Student: The target is the TonB protein C-terminal region from Epilithonimonas: MKKILLLFVLLFSVTAFSQEKNENEVFEAVDKAATFEGGISSFRNEFAKNVDTKKVQGKGTFRTVMTFVVEKDGTISELKANGENQSFNEQAVKAMKKIKTKWSPAKKDGTTVRSRFKFPAAINI

The starting minibinder is: SPPVLILRLFPDFYTPEQEELFDAVYEAMKTPDPAFLRRLKRIVEEYQDRGDPAAMLRAVRELAAQ

Tutor: Every structure and outcome here comes from comparing computed predictions, with nothing measured.

Student: For the first trial, are V4I and F13E worth making?

Tutor: Probably, yes. Binding is predicted to improve, so both enter the working design. Binder residue 4 keeps its backbone hydrogen bond to target Asn124, and residue 13 has no steady contact either way. Binder Arg8 and Tyr14 now touch target Pro120, but neither mutation can be credited alone.

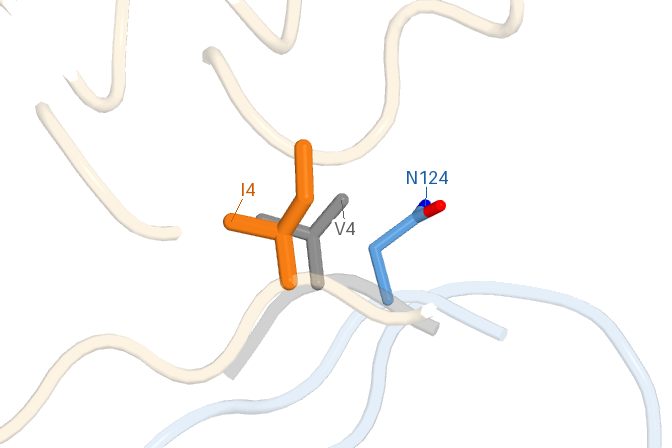
V4I near target Asn124, with the old side chain gray, the new one orange and target residues blue. Each close-up shows one of several predicted models, with close polar atoms joined by dashes; the description keeps to bonds found in a majority of the models.

Student: Do L9D and Q48R weaken the interaction?

Tutor: Yes, in the prediction, so both are dropped. Binder Asp9 gains a salt bridge to target Arg44, while Arg48 loses the hydrogen bond glutamine made to it. Placing two arginines together may cost more than the bridge returns.

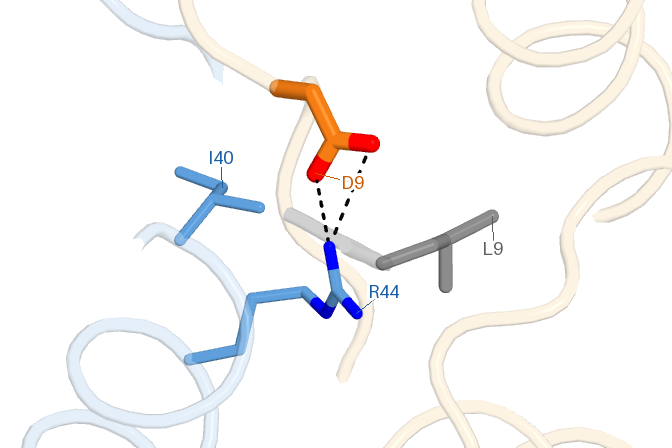
L9D near target Ile40 and Arg44, with the old binder laid onto the new pose.

Student: I'm worried L7M and F10Y might wreck binding. Should I be?

Tutor: No, they are expected to enhance it, and both stay. Binder Met7 keeps leucine's contacts with target Arg44, Phe47 and Phe119, trading Ala48 for Ala121. Binder residue 10, which only grazed target Arg44, now lies against Pro120 and forms a backbone hydrogen bond with Lys118. Either mutation could be responsible.

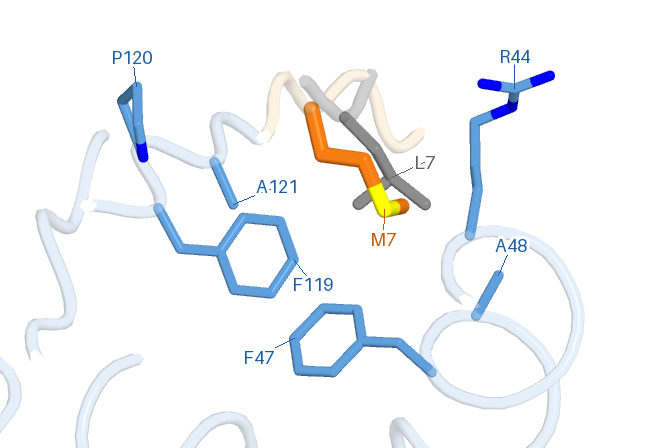
L7M among target Arg44, Phe47, Ala48, Phe119 and Ala121.

Student: After I4D and Y26L, how well does it bind?

Tutor: Probably far less well, and no reliable pose emerges, so neither is kept. Binder Ile4 had paired with target Asn124, and Tyr26 had covered target Thr61, Phe62 and Arg63. Aspartate suits strands poorly and leucine lacks a ring, so either might contribute.

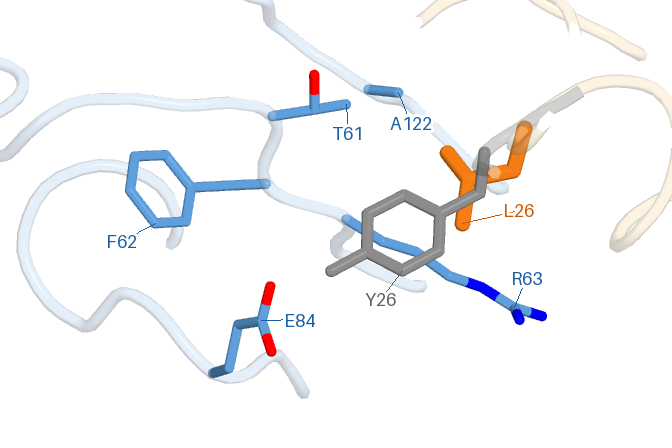
Y26L near target Thr61, Phe62, Arg63 and Glu84.

Student: With L9R and D12A, is binding tightened or loosened?

Tutor: Greatly loosened, the prediction says, so both go. Binder Leu9 sat among target Phe43, Phe68, Trp103, Phe117 and Phe119, of which Arg9 retains only Phe119. A charge likely suits that aromatic patch badly. Binder Ala12 leaves target Glu28 for a backbone hydrogen bond with Arg116, though its own effect is unclear.

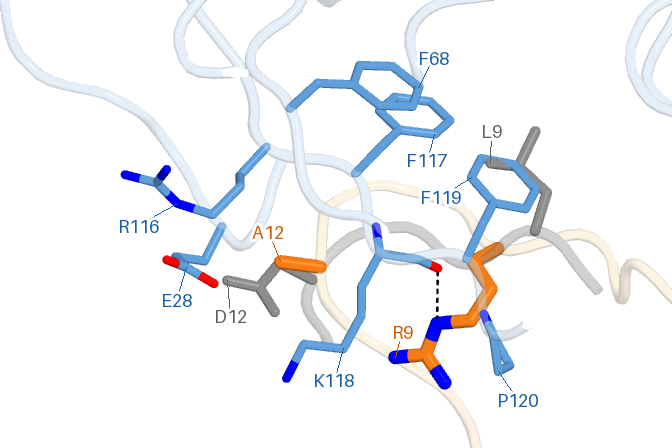
L9R and D12A near target Glu28, Phe68, Arg116, Phe117 and Phe119.

Student: Is K30R worth a trial?

Tutor: Probably not. Binding is predicted to fall, so binder Lys30 stays. Both side chains merely brush target Thr61, and the contacts don't explain the loss.

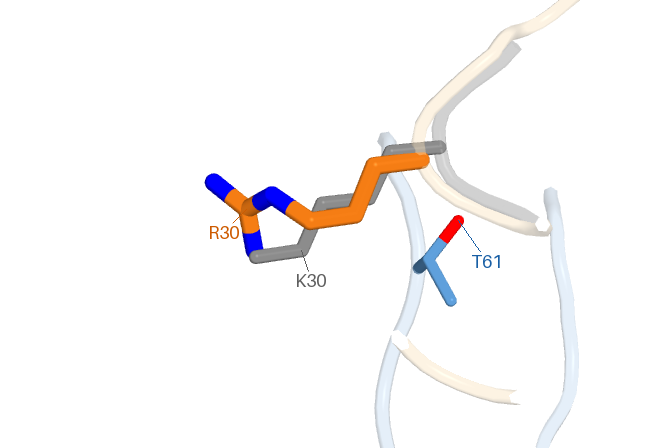
K30R beside target Thr61.

Student: Does I6M weaken the interaction?

Tutor: Yes, as modelled, so it is dropped. The backbone hydrogen bond to target Ala122 survives, but the pose shifts and binder Leu9 loses target Phe43, Trp103 and Phe117. Isoleucine, branched close to the backbone, may steady the strand better.

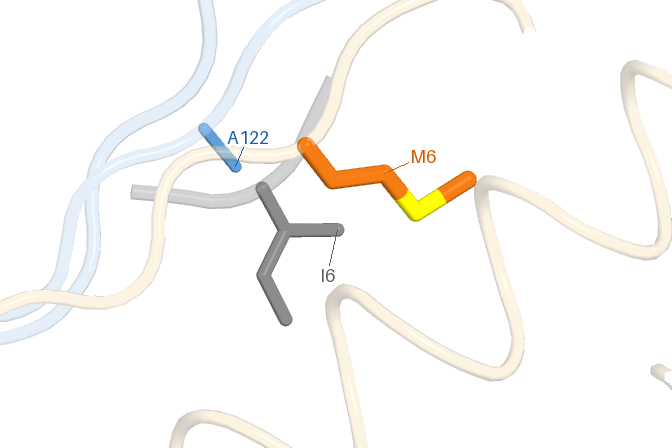
I6M beside target Ala122.

Student: Should I worry about R8L?

Tutor: No, it is predicted to strengthen binding and joins the working design. Binder residue 8 keeps its backbone hydrogen bond to target Pro120. Binder Tyr14 gains Pro120 and Leu9 trades target Trp103 for Ile40, though Tyr10 loses its bond to target Lys118. Leucine may suit the proline's nonpolar surroundings better.

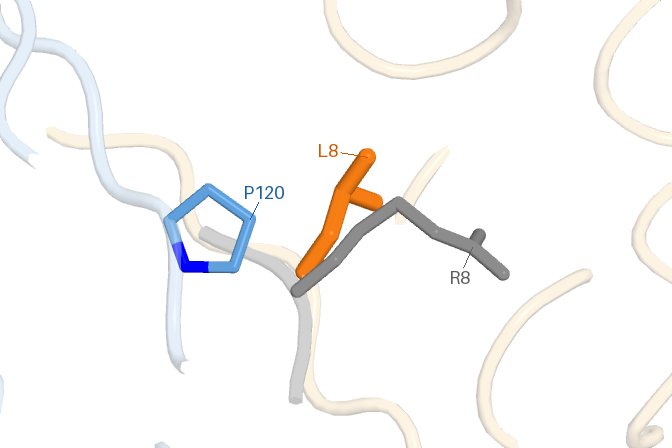
R8L beside target Pro120.

Student: How well does it bind after L5M and Y26F?

Tutor: Probably about as well as before, so neither is adopted. Binder Met5 keeps leucine's contacts with target Phe47, Ala48, Val51 and Phe88, adding Ile123. Binder Phe26 loses the hydrogen bond to target Thr61's backbone but still covers Thr61, Phe62 and Arg63. Unless the effects cancel, the ring matters more than the hydroxyl.

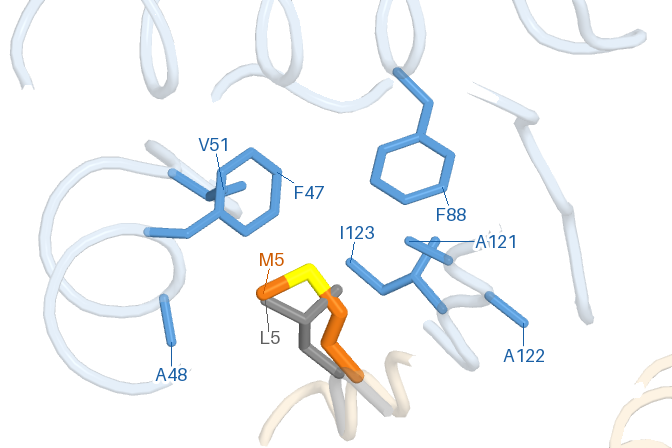
L5M among target Phe47, Ala48, Val51, Phe88 and Ile123.

Student: Do Q18Y and T31S tighten or loosen binding?

Tutor: They tighten it in the prediction, and both carry forward. Binder Gln18 had no lasting contact, whereas Tyr18 rests on target Pro120. Binder residue 31 only skims target Asn124 either way. Aromatic rings pack well against proline, making Tyr18 the likelier cause, though it isn't tested alone.

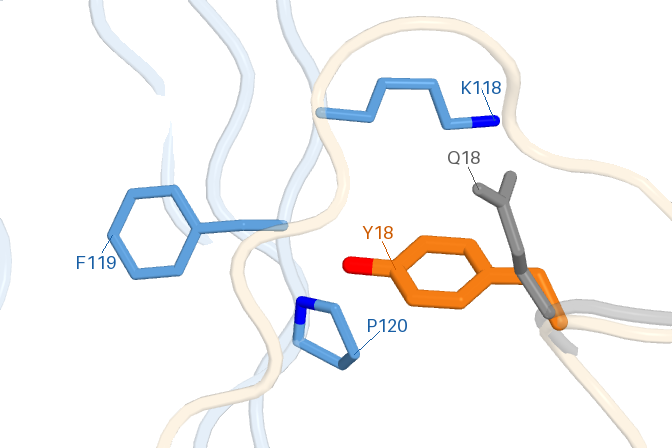
Q18Y near target Lys118, Phe119 and Pro120.

Student: What about I4H? Worth it?

Tutor: Probably not. A large drop in binding is predicted, so binder Ile4 stays. The backbone hydrogen bond to target Asn124 persists, leaving the drop unexplained by contacts. Perhaps valine and isoleucine support this strand better than histidine or aspartate.

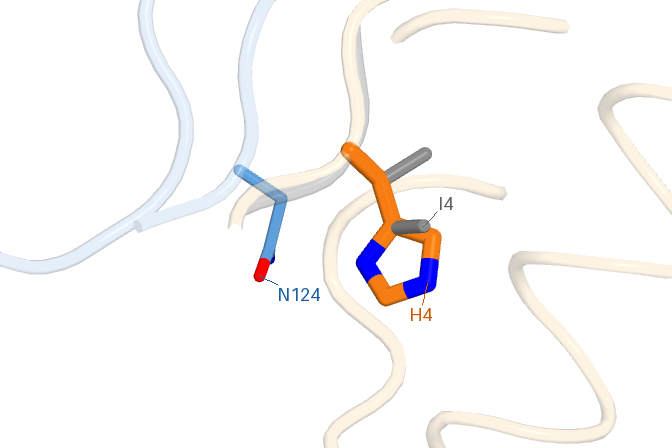
I4H beside target Asn124.

Student: Do L9D and Y14F weaken the interaction?

Tutor: Yes, sharply in the prediction, and both are discarded. Binder Asp9 again bridges to target Arg44, but gives up leucine's contacts with Phe43 and Phe119, while binder Glu45 loses its own bridge to Arg44. Binder Phe14 keeps target Lys118 but loses Pro120. Lost nonpolar packing probably outweighs the new charge pair.

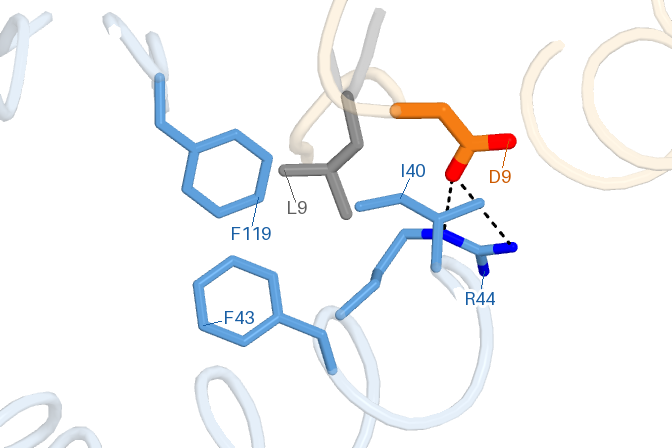
L9D among target Ile40, Phe43, Arg44 and Phe119.

Student: Could E45I wreck binding?

Tutor: No, predicted binding is about the same, and the working design keeps Glu45. Binder Ile45 still touches target Arg44 without the salt bridge, suggesting that bridge is dispensable, perhaps because binder Asp49 also pairs with Arg44.

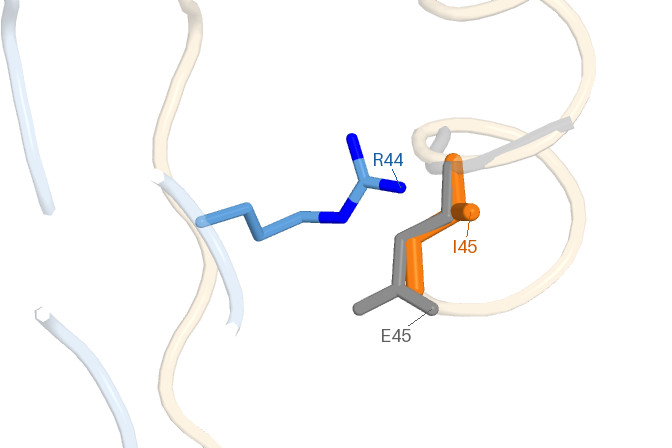
E45I beside target Arg44.

Student: After Y26L and D49N, how well does it bind?

Tutor: Probably much less well, so neither stays. Binder Leu26 touches only target Arg63, losing tyrosine's hold on Thr61 and Phe62. Binder Asn49 reduces the salt bridge with target Arg44 to a hydrogen bond. Both losses could matter.

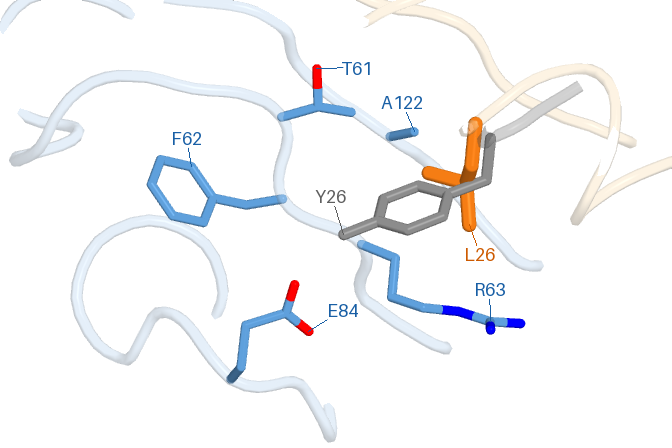
Y26L near target Thr61, Phe62 and Arg63.

Student: With D12K and Y26H, is binding tightened or loosened?

Tutor: Loosened, by the look of the prediction, so both are dropped. Binder Lys12 loses aspartate's faint touch on target Ala33. Binder His26 keeps target Thr61 and Arg63 but loses Phe62 and the hydrogen bond. Its smaller, more polar ring may cover this surface less well.

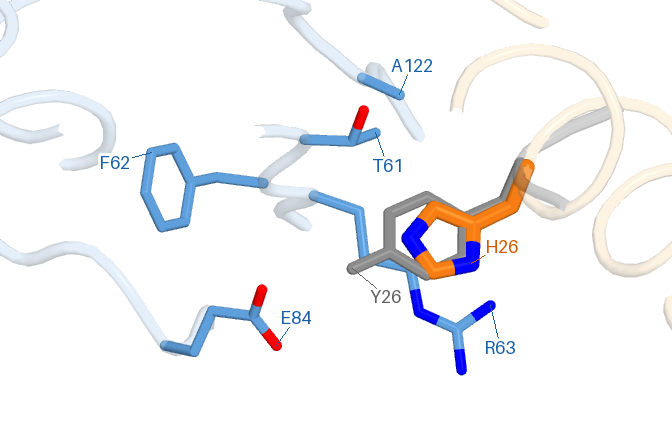
Y26H near target Thr61, Phe62 and Arg63.

Student: Is Y26H worth pairing with D49Y?

Tutor: Probably not. Predicted binding falls steeply, and neither is kept. Binder His26 now reaches only target Arg63, and Tyr49 abandons the bridge to target Arg44, just grazing Ser41. The larger loss than with D12K hints that binder Asp49 matters.

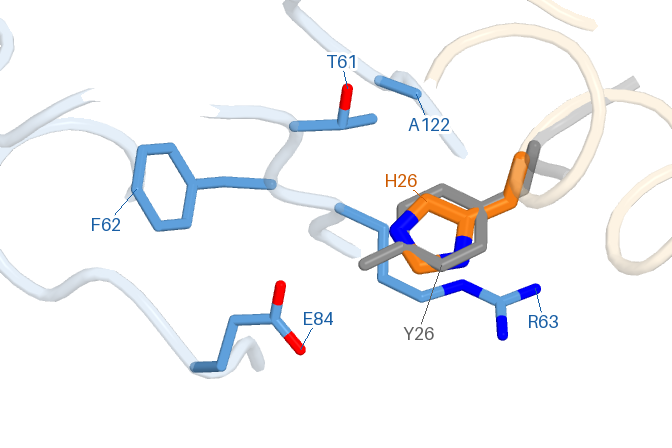
Y26H beside target Thr61, Phe62 and Arg63.

Student: Do M7L and Q48W weaken the interaction?

Tutor: Yes, a large loss is predicted, so both go. Binder Leu7 trades target Ala121 back for Ala48, and residue 48 moves from target Ile40 to Arg44. Binder Leu9 and Glu45 lose packing against Arg44, and Tyr18 leaves target Pro120. Bulky tryptophan may crowd the site, but losing methionine could also contribute.

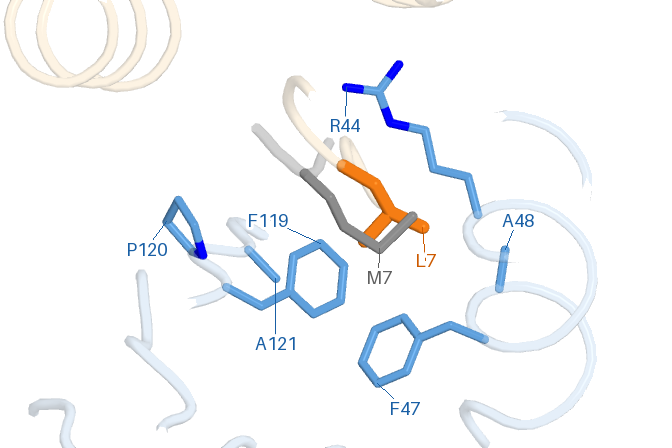
M7L among target Arg44, Phe47, Ala48, Phe119 and Ala121.

Student: Should I be worried about L5F?

Tutor: Yes, binding is predicted to worsen greatly, so binder Leu5 stays. Phe5 keeps target Phe47, Ala48, Val51 and Phe88 and adds Ala121, yet binder Leu8, Pro11 and Leu37 lose packing against target Pro120, Phe117 and Asn124, respectively. A rigid ring may pry the strand away where flexible methionine fits.

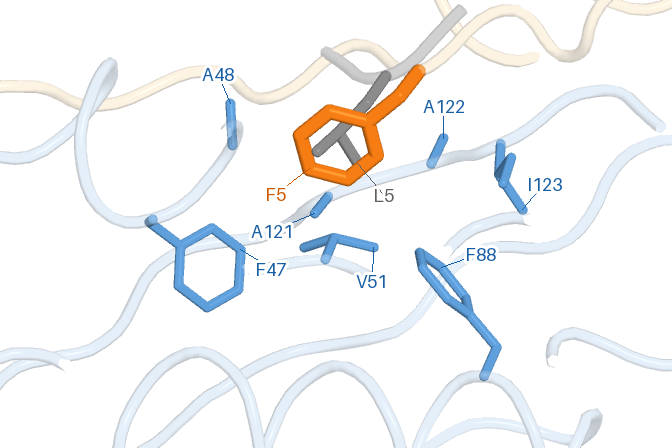
L5F among target Phe47, Ala48, Val51, Phe88 and Ala121.

Student: Which design comes out best overall?

Tutor: The one carrying V4I, L7M, R8L, F10Y, F13E, Q18Y and T31S, predicted to bind far better than the start, with a confidently modelled interface: SPPILIMLLYPDEYTPEYEELFDAVYEAMKSPDPAFLRRLKRIVEEYQDRGDPAAMLRAVRELAAQ

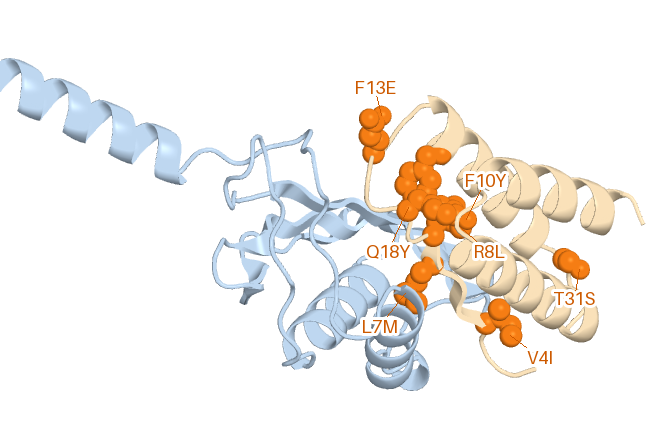
The final complex, with the target pale blue, the binder pale orange and side chains that differ from the start as orange spheres.

Student: What does this target want from a binder?

Tutor: The predictions favor a strand whose residues 4, 6 and 8 pair with the backbone of target Asn124, Ala122 and Pro120, with isoleucine at 4 and 6 and leucine at 8. Binder Leu5, Met7 and Leu9 supply nonpolar, nonaromatic side chains for the surface around target Phe43, Phe47, Phe88 and Phe119.

They also favor aromatic binder residues alongside: Tyr14, Tyr18 and Phe22 around target Pro120, and tyrosine or phenylalanine at 26 over target Thr61, Phe62 and Arg63. Binder Asp23 and Asp49 meet target Arg63 and Arg44, though Asp23 is never varied.

Mutations to avoid on their own are I4H, L5F, I6M and K30R. Judging only from paired mutations, the predictions also disfavor a charge at binder position 9, leucine or histidine at 26, arginine or tryptophan at 48, and losing the acid at 49.